Engineer: This site on Bacteroidota 7,8-dihydroneopterin aldolase mixes acidic side chains and exposed loop backbone with small hydrophobic patches. How does a binder cover it while compensating polar groups for the water they lose?

Target: MNSEKFEIIEVSGLRFHAYHGCMAEETKIGGEYRVDVRLVVDMRQSGQSDSLSDTVDYCAVHKIVKKEMAIPSKLIEHVGRRIVESLKSELSLAKTIEIKLTKFSPPIDGDCESVAVIMNA

Starting 87-residue minibinder: GKAKEIFRIIREKASEVYPDKDLLMKMVKVIEEGRGSDYSFNSYSELKKFLIKNGLESKDKKFYKAVGLFLNLIKFAKREIIELEEQ

Structure prediction before any mutation:
Amino acid sequence: MNSEKFEIIEVSGLRFHAYHGCMAEETKIGGEYRVDVRLVVDMRQSGQSDSLSDTVDYCAVHKIVKKEMAIPSKLIEHVGRRIVESLKSELSLAKTIEIKLTKFSPPIDGDCESVAVIMNA
Amino acid sequence: GKAKEIFRIIREKASEVYPDKDLLMKMVKVIEEGRGSDYSFNSYSELKKFLIKNGLESKDKKFYKAVGLFLNLIKFAKREIIELEEQ
Repeated sequence: MNSEKFEIIEVSGLRFHAYHGCMAEETKIGGEYRVDVRLVVDMRQSGQSDSLSDTVDYCAVHKIVKKEMAIPSKLIEHVGRRIVESLKSELSLAKTIEIKLTKFSPPIDGDCESVAVIMNA
Repeated sequence: GKAKEIFRIIREKASEVYPDKDLLMKMVKVIEEGRGSDYSFNSYSELKKFLIKNGLESKDKKFYKAVGLFLNLIKFAKREIIELEEQ
């Protein structure tokens, strides 16, 4: 077979209050964040076996993201790197993982709803 | 009540983190005059539009940073009250 079939699992709209950033307001009052996760998974076994061990546990995705979001960092791209690497390390069925980490109402001098980083592992 | 506690937390925390206290206090006044002690805003855009509609239209780019900060401060204060109630 010259091609592989992969399934995509999305866990979208995970919300957190977190204390990332360098500005005093960011570290003292925190801010609102959203994490979206997209996993490319080889689902051929789980689709045939109906076994929970052969699929990605959505609750595990949430727990991993929550744990990393609870550790403050200066840069959201550093947080995003921790998240995507932790997901890849713990979710062995995932061949690739993409996340979008969004910081709402960032403290910039401009009319800006949000900033985001998109990262892959 | 809870409205007074949200308001107190906003004022105290703002004094620690926000250099333009005059603008923040104007925002508080606009909200109280227009909505009483109702601090339920869901987004930056919602809060921004309300403040502009009620006279805080500004050509100063610092206005936008203050809007974002104030929204985060509201959410911080509400979270603080919830945490106190869960003790």

Analyst: No binder here has been made or assayed; structures and outcomes alike are predictions. Initially, binder helix 4 runs past target His17, Ile29 and Pro107, while helix 3 faces target Asp111 and Glu113. Each design mutates the parent sequence, meaning the best binder so far.

Engineer: Is predicted binding worse or better with phenylalanine in place of Tyr64, isoleucine in place of Leu71, valine in place of Lys75 and leucine in place of Phe76?

Analyst: Far worse. The binder shifts: residue 64 leaves target Gly110 and Asp111 for Glu32, and residue 76 loses target Ile29. No single mutation can be blamed.

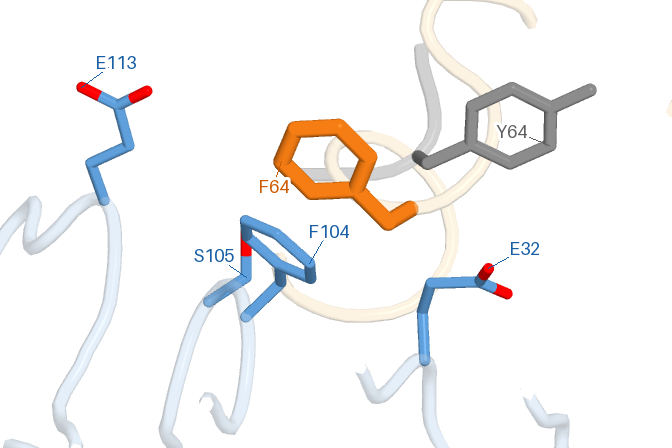
Phenylalanine (orange) in place of Tyr64 (gray, overlaid on the new pose), with target Glu32, Phe104, Ser105 and Glu113 (blue). The close-ups each come from a single predicted structure, whose polar contacts are dashed; the discussion ignores those that don't recur across predictions.

Engineer: Describe the change in predicted affinity with tyrosine in place of Ser45.

Analyst: It falls. Serine hydrogen-bonds to target Glu113, whereas tyrosine only rests against it, probably a poor exchange beside a carboxylate.

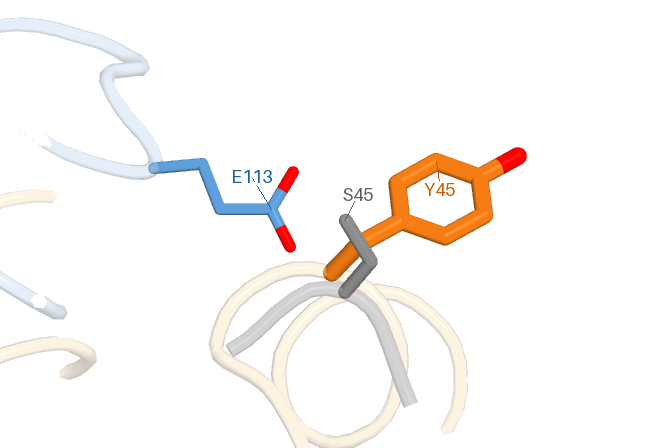
Tyrosine in place of Ser45, with target Glu113.

Engineer: With valine in place of Lys65, asparagine in place of Leu73, tyrosine in place of Phe76 and glutamate in place of Arg79, which way would binding move?

Analyst: Sharply downward, the prediction says, with no reliable placement. The original residues touch target Pro107, Ile108, Ile29, His17 and Glu32, so both packing and charge pairing may suffer.

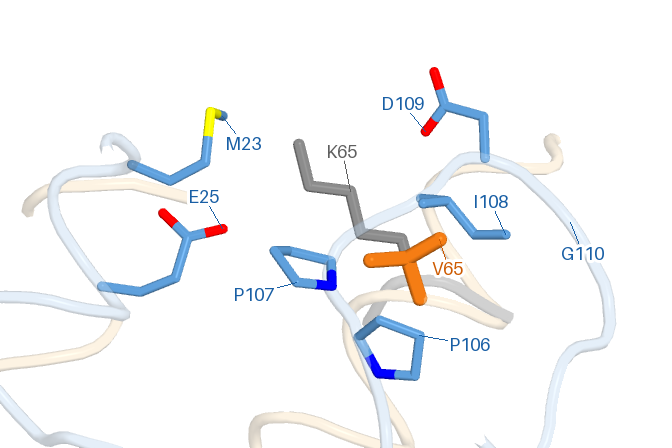
Valine in place of Lys65, overlaid on the parent pose, with target Pro107 and Ile108.

Engineer: Does binding go down with glutamine in place of Lys13, glycine in place of Ser43, arginine in place of Lys61 and glutamate in place of Arg79?

Analyst: Yes, predicted binding drops. Residue 13 loses its packing against target Lys28, and charge reversal at 79 removes the salt bridge to target Glu32. Either could contribute.

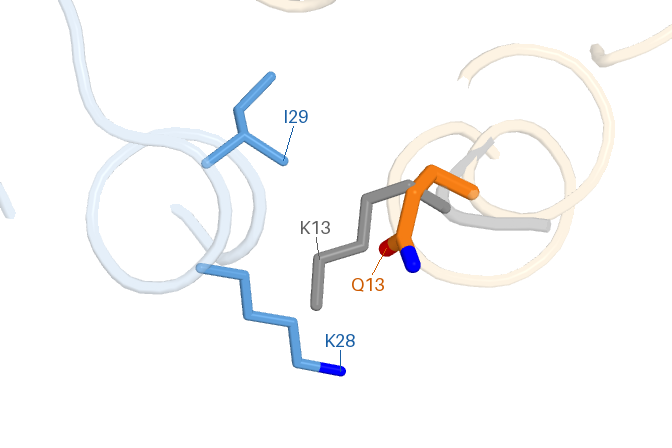
Glutamine in place of Lys13, with target Lys28 and Ile29.

Engineer: Is arginine in place of both Glu33 and Ser45, with serine in place of Lys75 and histidine in place of Arg79, an upgrade?

Analyst: Yes, a predicted upgrade, and the new parent sequence. Arg45 exchanges hydrogen bonding for a salt bridge with target Glu113. Residues 75 and 79 leave target Glu32, but Ser75 hydrogen-bonds to target His17 and His79 lies against it. Binder Arg33 makes no lasting contact. The credit belongs to the set.

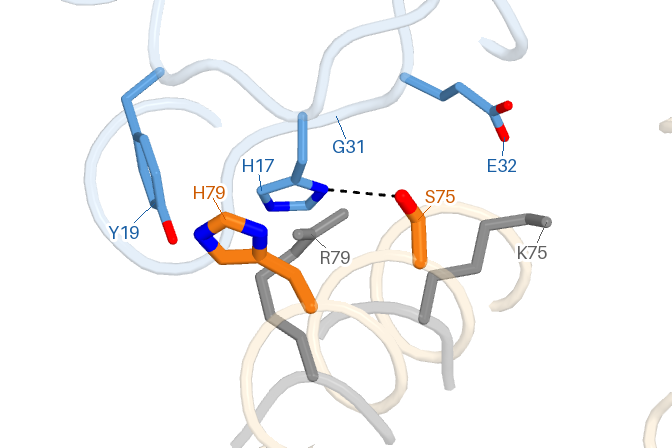
Histidine in place of Arg79 and serine in place of Lys75, with target His17 and Glu32.

Engineer: Is modelled binding worse or better with serine in place of Tyr44, arginine in place of Lys65, lysine in place of Glu83 and alanine in place of Glu86?

Analyst: Worse. Residue 44 loses its hydrogen bond to target Asp111, and residue 65 its salt bridge to target Glu25. The others lie off the interface, and individual effects are unresolved.

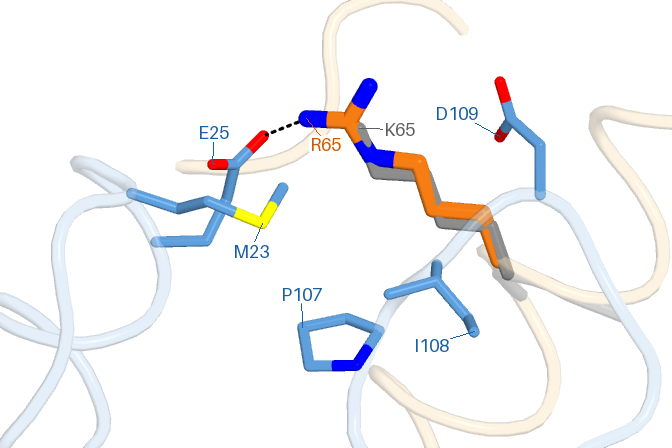
Arginine in place of Lys65, with target Glu25, Pro107 and Ile108.

Engineer: What happens to affinity with asparagine in place of Val17, tyrosine in place of Lys61, glutamine in place of Gly68 and arginine in place of Ser75?

Analyst: Predicted affinity falls. Gln68 adds hydrogen bonds to target Ser105, Pro106 and Cys112, but those to target His17 and Ile108 vanish, as does Val17's packing. The gains apparently cannot cover the losses.

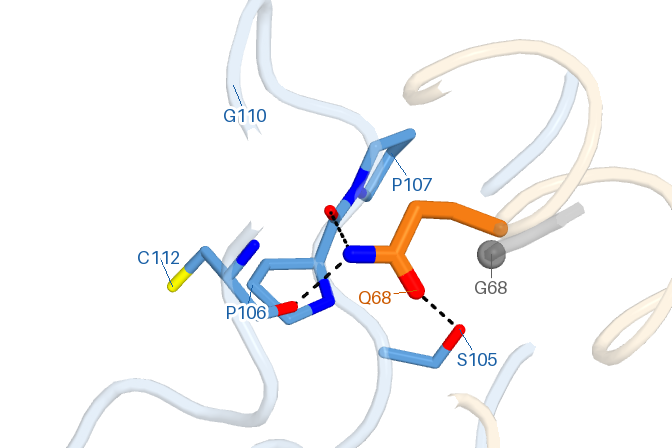
Glutamine in place of Gly68, with target Ser105, Pro106 and Cys112.

Engineer: Given serine in place of Glu16, isoleucine in place of Arg45, phenylalanine in place of Tyr64 and lysine in place of Leu69, where would binding move?

Analyst: Probably nowhere; the prediction stays flat. Phe64 still covers target Gly110 and Asp111. Salt bridges to target Glu113 and Glu25 disappear, perhaps offset by binder Tyr18 settling against target Glu25 and Ile29. The parent sequence stays.

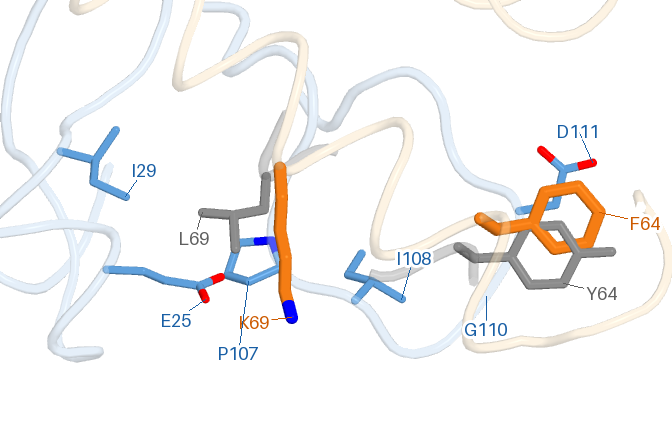
Phenylalanine in place of Tyr64 and lysine in place of Leu69, with target Glu25, Gly110 and Asp111.

Engineer: Does binding drop with threonine in place of Val17, arginine in place of Lys61, tyrosine in place of Lys65 and alanine in place of Leu71?

Analyst: No, computed binding stays level. Packing thins at binder positions 17 and 71, but Tyr65 hydrogen-bonds to target Glu25 and keeps the backbone bond to target Ile108, plausibly standing in for lysine.

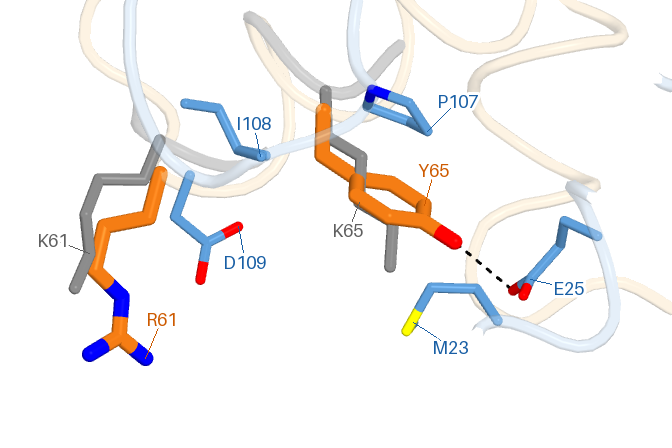
Tyrosine in place of Lys65 and arginine in place of Lys61, with target Glu25, Ile108 and Asp109.

Engineer: Is leucine in place of Met25 an upgrade?

Analyst: More of a predicted sidegrade. Neither side chain steadily engages the target.

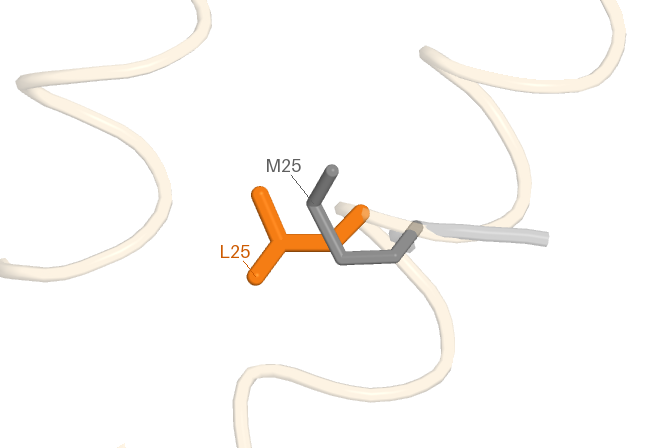
Leucine in place of Met25, with no target residue nearby.

Engineer: Is binding worse or better with just serine in place of Tyr44?

Analyst: Neither; the prediction is about unchanged. Tyrosine's contacts with target Ser105 and Asp111 through Glu113 disappear, so contacts do not explain this. The earlier decline with Ser44 probably involves its companion mutations.

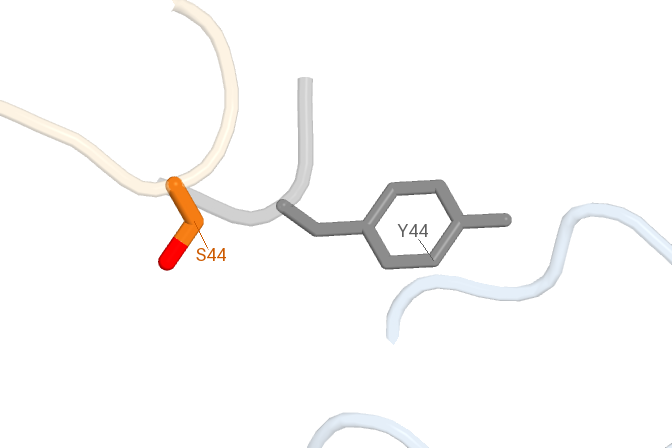
Serine in place of Tyr44, old binder overlaid on the new pose, with no target residue nearby.

Engineer: Describe the effect of tryptophan in place of Tyr44.

Analyst: Predicted affinity falls. The ring still meets target Asp111 but loses the hydrogen bond, and binder Lys48 stops packing there. Since serine is tolerated, awkward bulk seems a likelier cause than the missing bond.

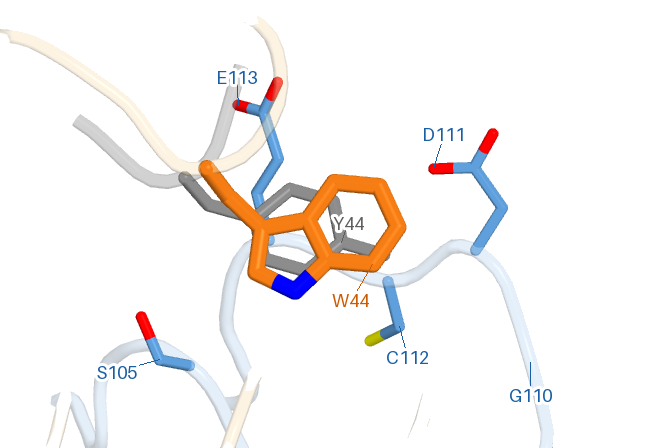
Tryptophan in place of Tyr44, with target Ser105, Asp111 and Glu113.

Engineer: If the parent sequence acquires isoleucine in place of Phe76, which way would predicted binding move?

Analyst: Downward, most likely. Isoleucine keeps target Ile29 and adds His17 and Tyr19, yet binder Lys13 and Val17 lose some packing. A flat ring may seat the binder better than a branched chain.

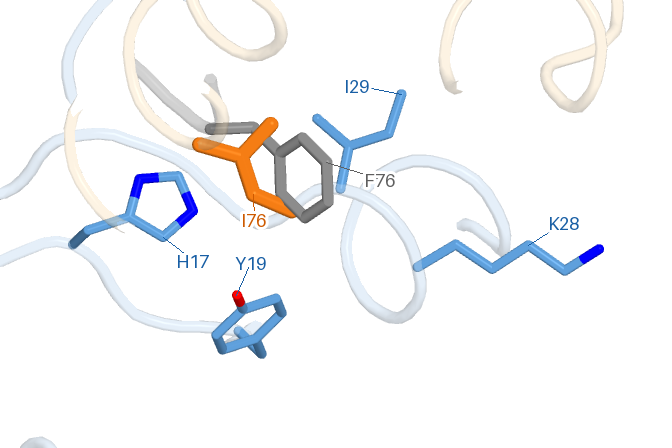
Isoleucine in place of Phe76, with target His17, Tyr19 and Ile29.

Engineer: Does binding go down with phenylalanine in place of Tyr44, methionine in place of Leu71, lysine in place of Leu73 and leucine in place of Phe76?

Analyst: Yes, steeply in the prediction, leaving the binding geometry uncertain. Leu73 and Phe76 cover target Ile29 in the parent, so adding charge and removing a ring there are plausible causes.

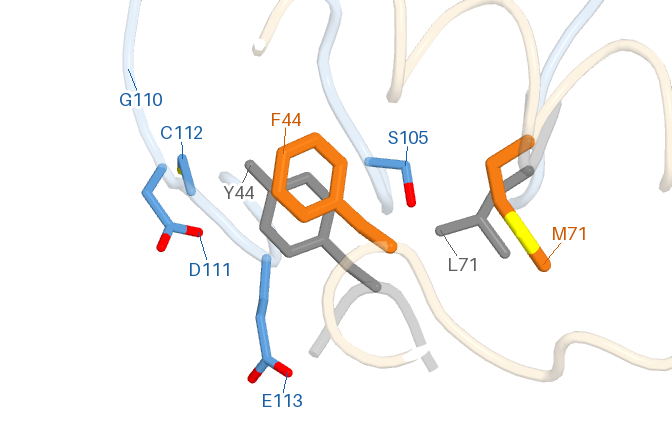
Phenylalanine in place of Tyr44 and methionine in place of Leu71, with target Ser105 and Asp111.

Engineer: Is valine in place of Glu16, with proline in place of Tyr44, glutamate in place of Lys61 and isoleucine in place of Leu69, an upgrade?

Analyst: No, a predicted downgrade. Proline abandons tyrosine's contacts and may disturb helix 3, while Glu61 brings like charge beside target Asp109. Ile69 preserves leucine's packing.

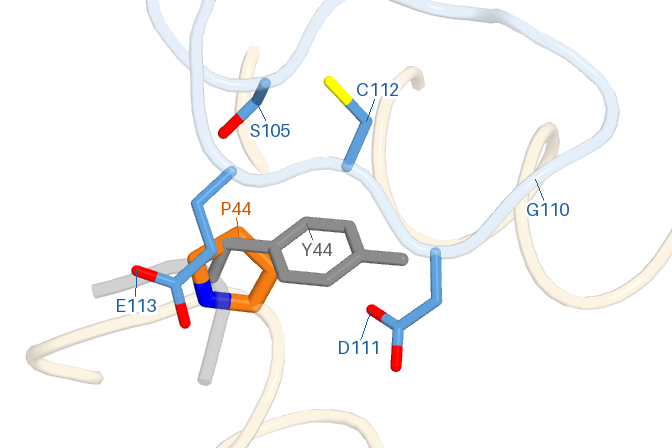
Proline in place of Tyr44, with target Asp111, Cys112 and Glu113.

Engineer: Is expected binding worse or better with alanine in place of Leu69?

Analyst: Neither. Residue 69 releases target Glu25 and Pro107, but binder Tyr18 again meets target Glu25 and Ile29, possibly compensating.

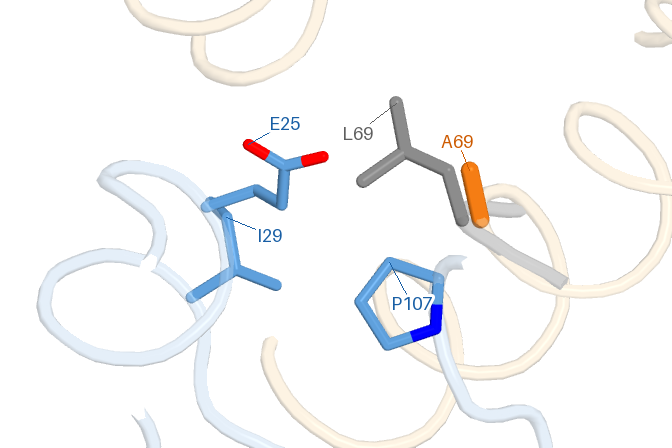
Alanine in place of Leu69, with target Glu25, Ile29 and Pro107.

Engineer: How does affinity change with proline in place of Tyr44, asparagine in place of Arg45, tyrosine in place of Lys65 and arginine in place of Leu73?

Analyst: Predicted affinity plunges, and no dependable arrangement emerges. Asparagine cannot keep the salt bridge to target Glu113, and arginine may suit hydrophobic target Ile29 poorly, though neither effect is isolated.

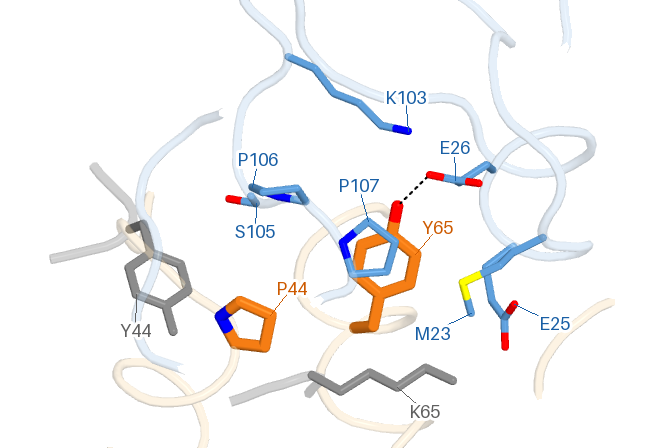
Tyrosine in place of Lys65 and proline in place of Tyr44, with target Glu25, Ser105 and Pro107.

Engineer: With lysine in place of Leu71, where would predicted binding move?

Analyst: Upward, most likely, making this the parent sequence. Lysine retains the packing against target Ser105 and adds a salt bridge to target Glu32. That apparently outweighs losses elsewhere, including binder Lys65's bridge to target Glu25.

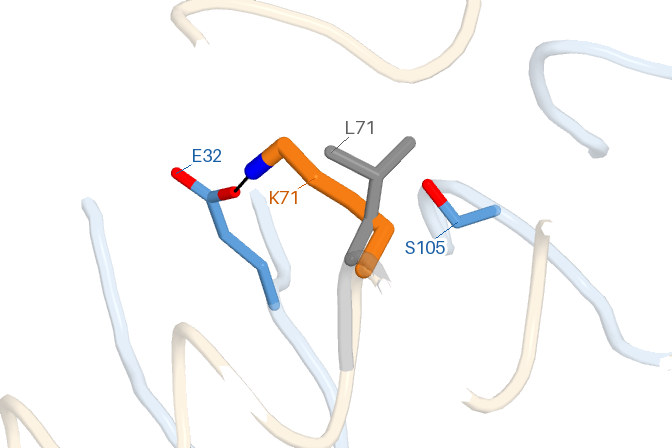
Lysine in place of Leu71, with target Glu32 and Ser105.

Engineer: Does binding drop with threonine in place of Val17?

Analyst: No, modelled binding stays level. Contact with target Glu25 and Ile29 loosens, while binder Lys65 regains its salt bridge, perhaps balancing it. The mutation is not kept.

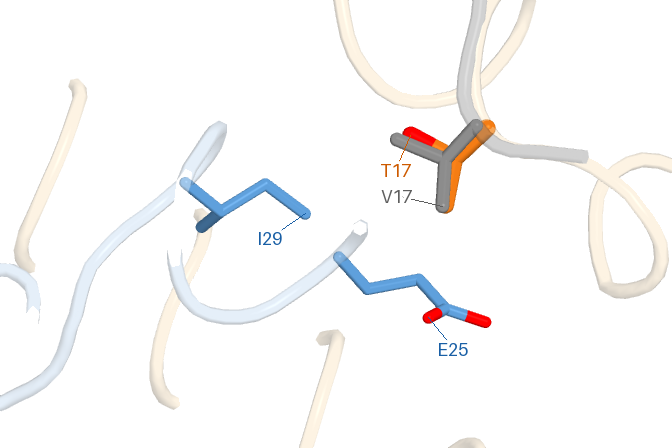
Threonine in place of Val17, with target Glu25 and Ile29.

Engineer: Which design is best overall?

Analyst: The one with Arg33, Arg45, Lys71, Ser75 and His79. It is predicted to bind better than the start, with a confidently modelled interface.

Final sequence: GKAKEIFRIIREKASEVYPDKDLLMKMVKVIERGRGSDYSFNSYRELKKFLIKNGLESKDKKFYKAVGLFKNLISFAKHEIIELEEQ

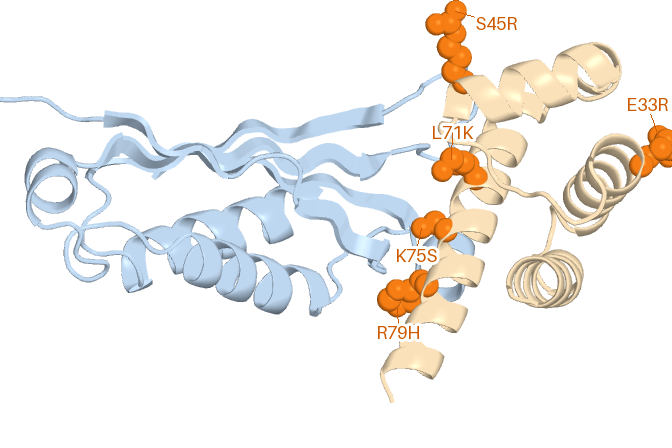
The final complex, with the target pale blue, the binder pale orange and mutated side chains as orange spheres.

Engineer: What does this target want from a binder?

Analyst: The predictions favor hydrophobic cover for target Ile29 from Leu73 and Phe76, with positive side chains facing the acids: Lys71 at target Glu32, Lys48 at target Asp111 and Arg45 at target Glu113, although the last only packs there in the final model. Small, polar Ser75 and the ring of His79 suit target His17, on evidence from a combined change. Binder Tyr44 and Tyr64 lie against the loop around target Asp111, while Lys65 and Asn72 hydrogen-bond to target backbone.

Binder positions 44 and 69 tolerate smaller residues. The predictions disfavor tryptophan at 44, tyrosine at 45 and isoleucine at 76. Less certainly, because they appear only in combinations, they also disfavor acids at 61 or 79 and polar or charged residues at 73.